# Side-chain swaps in a minibinder against maltose O-acetyltransferase

A lone tryptophan projects from the N-terminal helix of the target, a bacterial maltose O-acetyltransferase, amid aliphatic and basic side chains. A 66-residue minibinder was modelled with its two helices lying along this surface.

Target sequence: MIVYVRNNIRNLIVKCRKIWLKKIYGMNIDESSVISFSAFLDKTNPKGINIGSHSYVSNSAMILTHDYINQKHKSTYIGNNCFIGSNAMILPGVTVGDGSIVAAGAIVVKDVPSRCLVAGNPAKIKKTNINTTVHGRYK

Starting binder sequence: SELNQTKEMIKHLKKEIDEVEKLEDQYKDSDDDEKKDILKFPRKMFKEALKQLKKLKKQVEKEEKN

Predicted complex (target, then binder):
């Protein structure tokens, strides 16, 4: 019962937050994708946030769109059917290809090809030709 | 644990409420009526959710002591 009530409250907050991020900040987030409440989406350049369909951005994951060192705005892309693991960091200007999984804690410094599992800091390809479904779940 | 997850939700929700209130202040004299209306709903909804999460936290604390 407590878990059910907590989960229902969380789902409502997440849905409201996604609408708020899209309408106030202009982030490009497909309505079918889920952004966890504690995920950090860079508000310095919010229009650089691009998240495709049926993807999942986990708790404390960071999607960055502003290169502070070079003081540049860069567009960052998360494809369709992707999973961005907890505490992962997607650096500015990176494209994560469709059907890819970014493991928890990964620091993604360059583009991730489609249908790949990447992990580590800096992230490296660990598996290729993976199959994912809705929200980046393994088949 | 259930208590830790509830505490984390409360922590993040408080931050979100603070941000919404700052944006409401930013837009209060604005002509952008759509953004002003959009901001009213999340503030009220998030504050009600915070109240419910605080009640749930107390319930979880009571059950973990038993």
């Amino acid at each position: 019962m407590i878990v059910y009530v907590r989960n229902n409250i969380r789902n409502l907050i997440v849905k409201c937050r996604k609408i708020w991020l899209k309408k106030i900040y202009g982030m490009n987030i497909d309505e079918s994708s889920v952004i966890s409440f504690s995920a950090f989406l860079d508000k310095t350049n919010p229009k650089g946030i691009n998240i495709g369909s049926h993807s999942y951005v986990s708790n404390s994951a960071m999607i960055l769109t502003h290169d502070y060192i070079n003081q540049k705005h860069k567009s960052t892309y998360i494809g369709n059917n992707c999973f961005i693991g907890s505490n992962a960091m997607i650096l500015p200007g990176v494209t994560v290809g469709d059907g890819s999984i970014v493991a928890a804690g990964a620091i993604v410094v360059k583009d991730v090809p489609s249908r790949c599992l990447v992990a580590g800091n800096p992230a490296k390809i660990k598996k290729t030709n993976i199959n994912t479904t809705v929200h980046g779940r393994y088949k | 644990s259930e208590l830790n997850q509830t505490k984390e939700m409360i922590k993040h929700l408080k931050k979100e409420i603070d941000e919404v209130e700052k944006l409401e202040d930013q837009y209060k004299d604005s002509d952008d009526d759509e953004k002003k209306d959009i901001l009213k709903f999340p503030r009220k909804m998030f504050k009600e959710a915070l109240k419910q999460l605080k009640k749930l936290k107390k319930q979880v604390e009571k059950e973990e002591k038993n």

All structures, and all judgments of whether a swap strengthened, weakened or preserved binding, were computed rather than measured. Each mutant was built on and compared with the parent sequence, meaning the best design up to that point.

## 1. Mutant Q59Y

Predicted binding strength for Q59Y was about level with the parent sequence. Gln59, on binder helix 2, had no stable contact with the target, whereas tyrosine reached target Ile2. This added contact at the end of the site brought no evident benefit, and the swap was not kept.

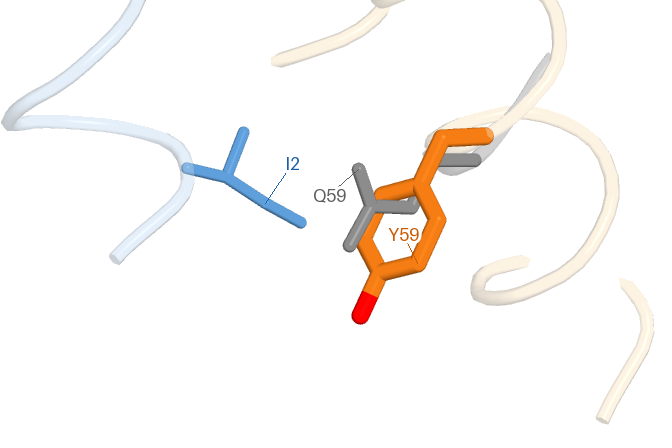
Q59Y near target Ile2, with the old side chain in gray, the new one in orange and the target in blue. Only one of the repeated predictions is pictured each time, with dashes for its possible hydrogen bonds; the text follows the consensus of the predictions, so the two can differ.

## 2. Mutant E2S/L39F

With E2S and L39F in place, the binder was predicted to bind much as before. On helix 1, serine replaced a salt bridge to target Arg6 with a hydrogen bond and lost target Val3. On helix 2, Phe39 retained target Ile24 and added Trp20, while binder Lys35 left Ile24. Gains and losses may have balanced, and neither swap was retained.

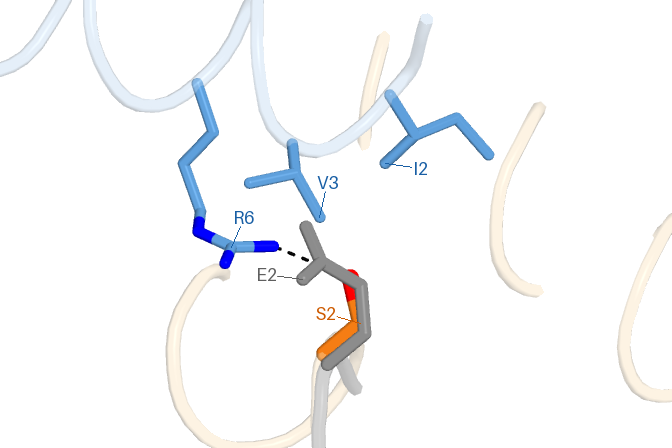
E2S beside target Ile2, Val3 and Arg6.

## 3. Mutant P42V

The binder bearing P42V far outperformed the parent sequence in the predictions. Both proline and valine lay against target Trp20, and peripheral contacts with target Val3 and Cys16 were lost elsewhere, so contacts did not explain the gain. Proline lacks the amide hydrogen needed for regular helical bonding, and valine probably steadied helix 2 while keeping a compact nonpolar group against the indole. P42V was carried forward.

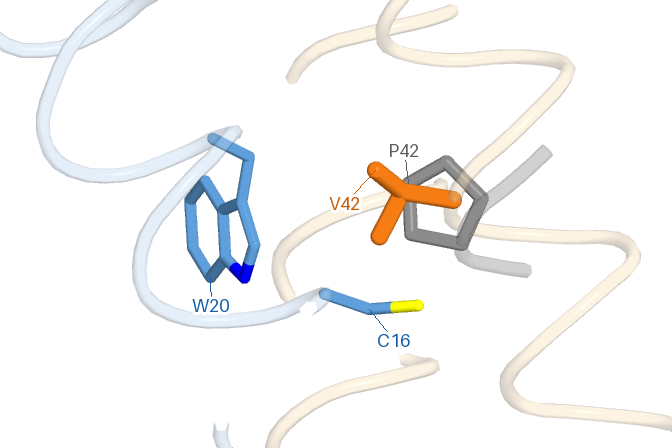
P42V with target Cys16 and Trp20.

## 4. Mutant V60A

Relative to the parent sequence, V60A kept computed affinity near baseline. Val60, late in binder helix 2, rested on target Ile2, which alanine only grazed, while binder Glu2 picked up target Val3. The valine contact appeared dispensable, but the parent sequence was unchanged.

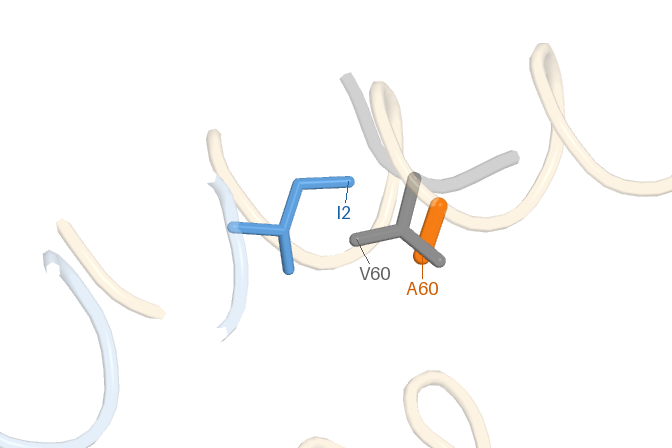
V60A opposite target Ile2.

## 5. Mutant E19N

Between E19N and the parent sequence, the predicted advantage went to the parent. Glu19 on binder helix 1 lay against target Trp20, hydrogen-bonded to Tyr25 and formed a salt bridge with Lys43. The shorter, neutral asparagine kept only a glancing contact with Trp20. Loss of this cluster of interactions probably accounted for the decline, and the swap was discarded.

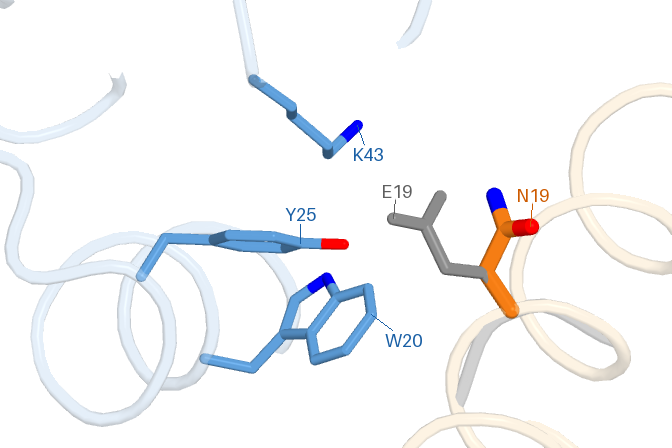
E19N among target Trp20, Tyr25 and Lys43.

## 6. Mutant I38Y/Q59I

Modelled binding strength for I38Y with Q59I was far lower than for the parent sequence. On helix 2, Ile38 had touched target Lys23 and Ile24; tyrosine kept Lys23 but exchanged Ile24 for Ile19. Binder Ile59 settled on target Ile2, while binder Glu2 lost that residue and Leu56 lost target Val5. Because position 59 had tolerated tyrosine, the bulky ring at 38 was the likelier cause, although neither swap was isolated. Both were dropped.

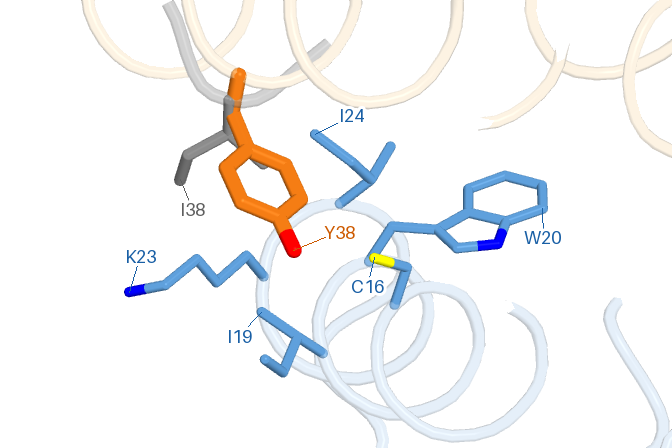
I38Y with target Cys16, Ile19, Trp20, Lys23 and Ile24.

## 7. Mutant V42L

Once V42L was introduced, the binder was expected to hold the target more loosely. Leucine kept the contact with target Trp20 and added Cys16, although binder Glu2 lost target Ile2. The longer side chain may have crowded the closely apposed helices, so that an extra contact did not mean a better fit. Valine was retained.

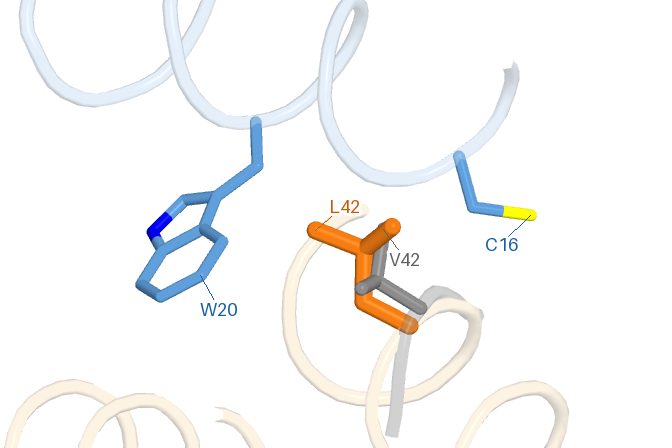
V42L against target Cys16 and Trp20.

## 8. Mutant E19D

The binder bearing E19D performed like the parent sequence in the calculations and was not adopted. Aspartate gave up the hydrogen bond to target Tyr25 but preserved the Trp20 contact and the Lys43 salt bridge, and binder Glu16 gained a hydrogen bond to Trp20. Set beside the similarly sized asparagine, this suggested that negative charge mattered more than length at position 19.

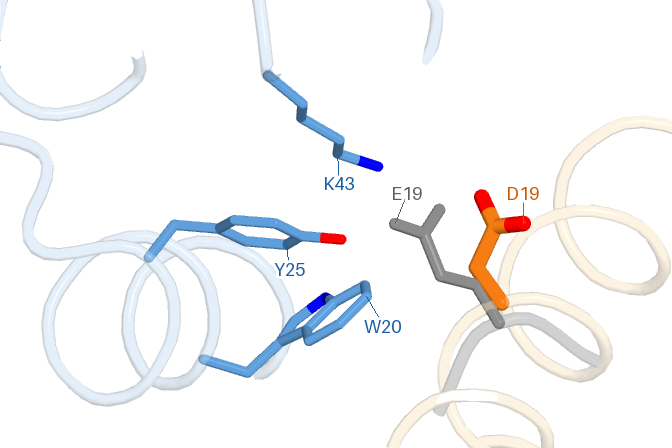
E19D with target Trp20, Tyr25 and Lys43.

## 9. Mutant E16D/V42P

With the parent sequence as the baseline, E16D and V42P sharply lowered predicted affinity. Asp16 on binder helix 1 kept the salt bridge to target Arg17 and shifted its packing from Phe37 to Trp20. The restored binder Pro42 lost Trp20 and only brushed target Cys16. Given the large gain on removing this proline, its return probably dominated, leaving the effect of E16D unresolved. The pair was rejected.

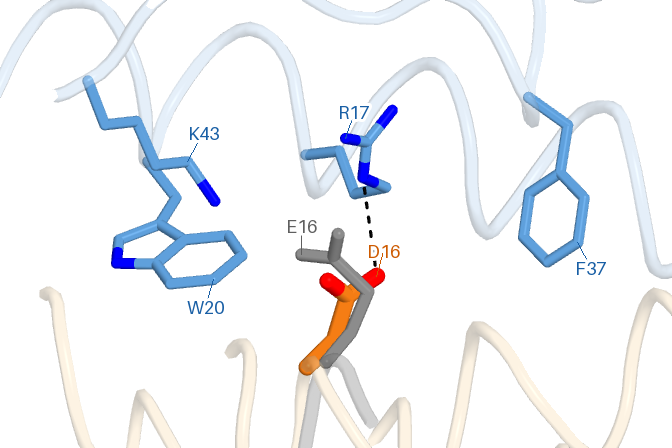
E16D amid target Arg17, Trp20, Phe37 and Lys43.

## 10. Mutant L13K/L39F

The computed comparison of L13K plus L39F with the parent sequence strongly favored the parent. Leu13 on binder helix 1 had nestled against target Ile13 and Phe37, and binder Leu39 against target Ile24. The mutant could not be placed reliably on the target, so its contacts were unknown. Since L39F had been tolerated in an earlier pair, a charged lysine in a nonpolar patch was the more plausible cause. Neither swap was kept.

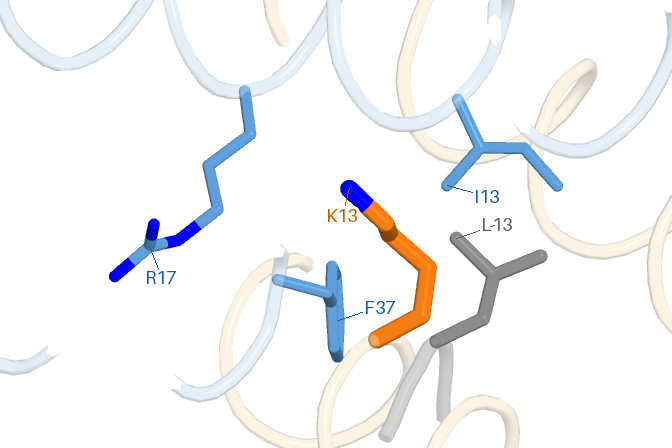
L13K near target Ile13, Arg17 and Phe37.

## 11. Mutant L56V

Predicted binding for L56V seemed level with the parent sequence, which was retained. Leu56 on binder helix 2 spanned target Ile2, Val5 and Arg6, whereas valine reached only Ile2. New polar contacts may have compensated, as binder Glu2 and Thr6 hydrogen-bonded to target Arg6 and binder Glu16 paired with target Lys43.

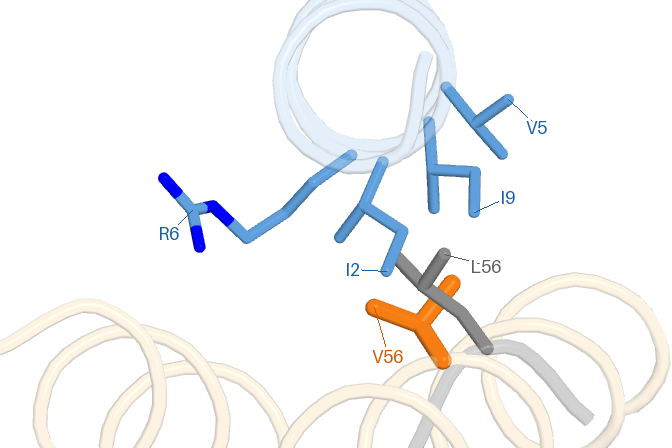
L56V facing target Ile2, Val5, Arg6 and Ile9.

## 12. Mutant L56F/V60F

With L56F and V60F installed, the binder was modelled to bind about as tightly as before. Both rings kept the existing contacts, with Phe56 adding target Ile9 and Phe60 adding target Val3. Target Arg6 lost binder Gln5 but gained hydrogen bonds with binder Glu2 and Thr6. Wider nonpolar coverage at this end yielded no net gain, and the swaps were set aside.

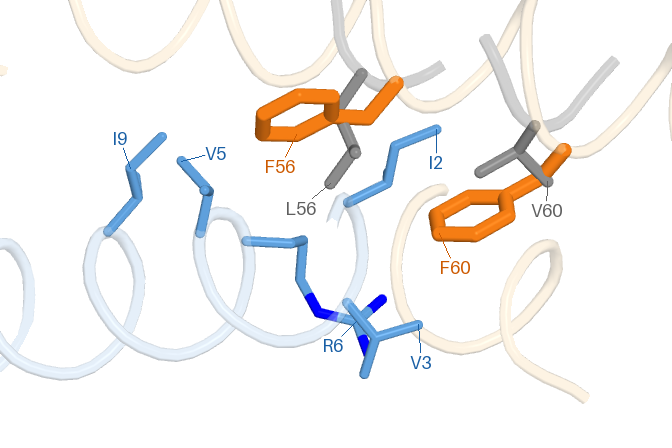
L56F and V60F along target Ile2, Val3, Val5, Arg6 and Ile9.

## 13. Mutant F46Y

The binder bearing F46Y was predicted to outperform the parent sequence. Phe46 on binder helix 2 sat among target Ile13, Cys16, Arg17 and Trp20. Tyrosine preserved most of that packing and added hydrogen bonds to Trp20 and to the backbone of Ile13 and Arg17. Nearby, binder Glu16 packed against Arg17 and Leu23 reached target Ile24. The hydroxyl probably helped because it found polar partners while the ring stayed in place. F46Y was carried forward.

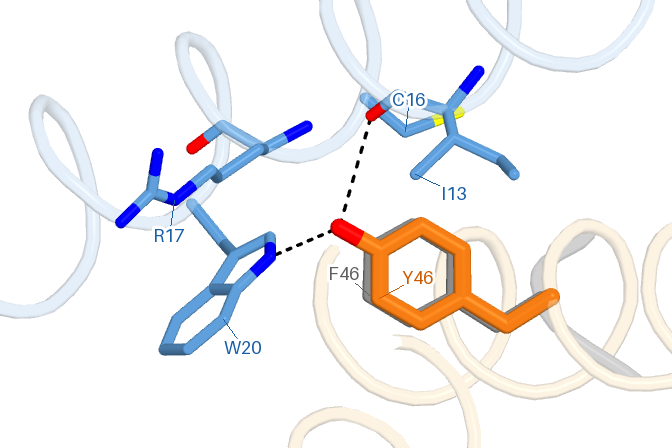
F46Y among target Ile13, Cys16, Arg17 and Trp20.

## 14. Mutant L23N

Against the updated parent sequence, L23N left computed affinity near baseline. Leu23 on binder helix 1 covered target Trp20, Ile24 and Tyr25, whereas asparagine made only a hydrogen bond to Tyr25. Trp20 also lost its packing with binder Tyr46 but gained contacts with binder Glu16, Ile38 and Leu39, which may have offset the losses. Leucine stayed.

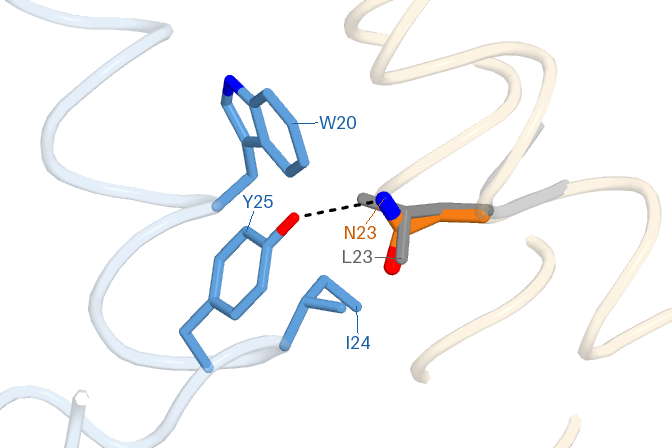
L23N beside target Trp20, Ile24 and Tyr25.

## 15. Mutant H12L

H12L and the parent sequence were roughly tied in predicted binding. His12 on binder helix 1 touched the target loop residues Phe37 and Ser38, and leucine kept only Phe37. Neither the imidazole nor the Ser38 contact appeared essential. The swap was not taken forward.

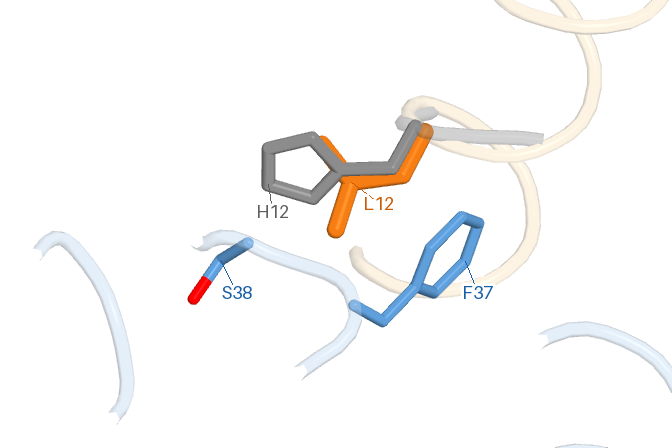
H12L next to target Phe37 and Ser38.

## 16. Mutant Y46H/Q52R

Computed binding strength for Y46H with Q52R fell far below that of the parent sequence. His46 touched only target Cys16, losing tyrosine's hydrogen bonds and its packing against Ile13 and Trp20. Further along helix 2, Arg52 lay against target Ile9, which glutamine had scarcely reached. The smaller, more polar ring at 46 was the likely cause, though an effect of arginine near this basic surface could not be excluded. Both swaps were discarded.

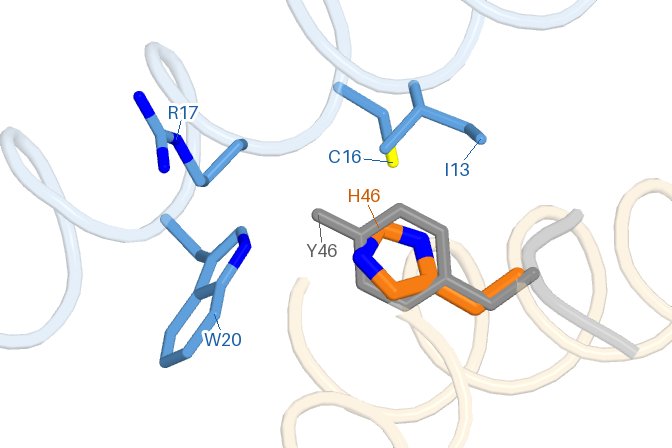
Y46H with target Ile13, Cys16, Arg17 and Trp20.

## 17. Mutant V60W

After the V60W swap, the binder was expected to bind as before. Tryptophan extended the contact from target Ile2 to Val3 and Arg6. Alanine, phenylalanine (in a pair) and tryptophan had all made little difference here, suggesting a permissive edge position. Valine remained in the parent sequence.

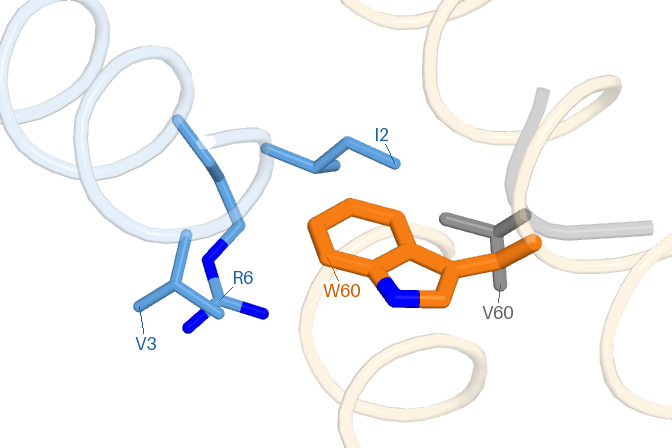
V60W near target Ile2, Val3 and Arg6.

## 18. Mutant T6I/E16D

The binder bearing T6I and E16D, both on helix 1, outperformed the parent sequence in the predictions. Isoleucine packed against target Arg6, which threonine had only skimmed, and binder Met9 gained target Ile9. Asp16 maintained the salt bridge to target Arg17 and the contact with Trp20 but gave up packing on Arg17 and Phe37. Nonpolar contact with the Arg6 side chain, a shorter and less flexible acid, or both could have helped; neither swap was tested alone. Both were carried forward.

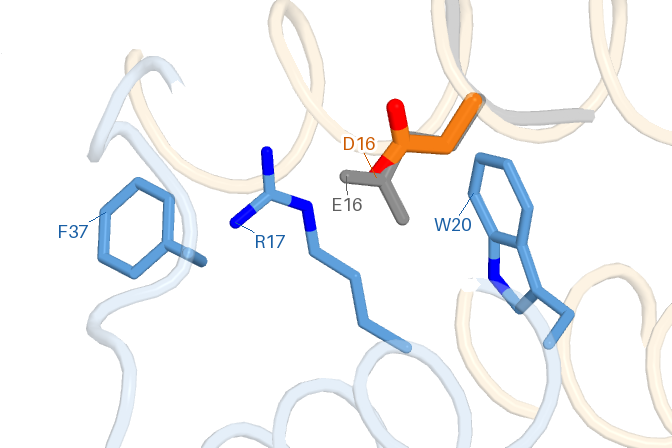
E16D with target Arg17, Trp20 and Phe37.

## 19. Mutant H12L/I38T

Relative to the parent sequence, H12L with I38T held predicted affinity near baseline. Binder Leu12 contacted target Phe37 and Ser38, as histidine had, and binder Thr38 kept target Lys23 while adding Ile24. Target Phe37 exchanged binder Met9 for Leu13. Threonine, branched like isoleucine, seemed to fit its position, but neither swap was adopted.

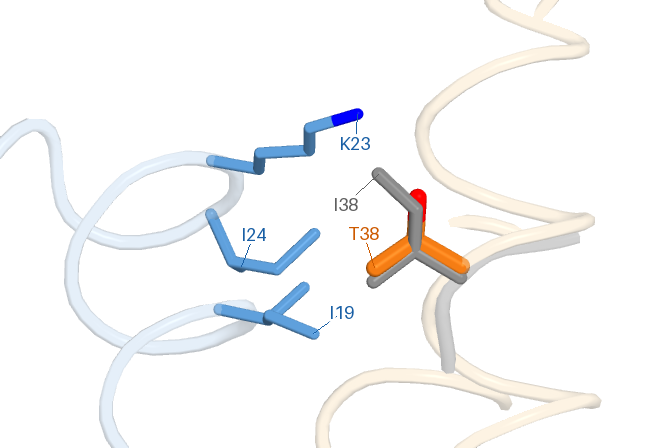
I38T beside target Ile19, Lys23 and Ile24.

## Final design and preferences of the target

The best design was mutant 18, which combined T6I, E16D, P42V and F46Y. It was predicted to bind far better than the starting binder, and its interface was modelled with confidence.

Final binder sequence: SELNQIKEMIKHLKKDIDEVEKLEDQYKDSDDDEKKDILKFVRKMYKEALKQLKKLKKQVEKEEKN

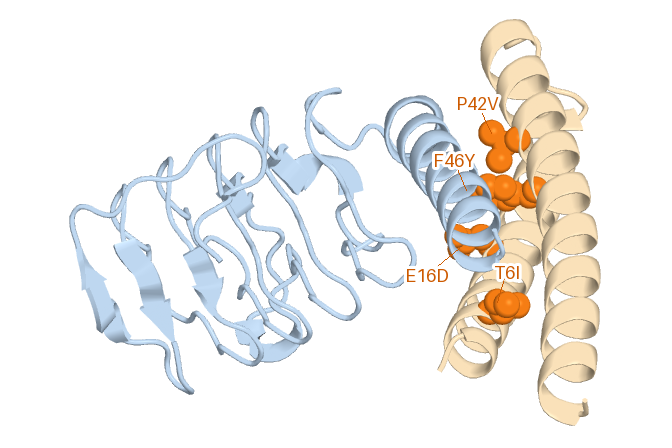
The whole final complex, with the target in pale blue, the binder in pale orange and the side chains that differ from the start as orange spheres.

The predictions favored a binder organized around target Trp20 and the adjoining Ile13, Cys16 and Arg17. On binder helix 2, this meant a compact valine at 42 and a tyrosine at 46 able both to pack and to hydrogen-bond. On helix 1, it meant an acid of either length at 19 for target Lys43 and probably a nonpolar residue at 13. Isoleucine at 6, against target Arg6, and aspartate at 16, paired with target Arg17, were favored together. Binder positions 12, 23, 56 and 60 tolerated the swaps tried, and extra bulk near target Ile2 brought no benefit.

The predictions disfavored proline or leucine at binder position 42 and loss of the charge at 19. On the less direct evidence of paired swaps, they also argued against lysine at 13, tyrosine at 38 and histidine at 46.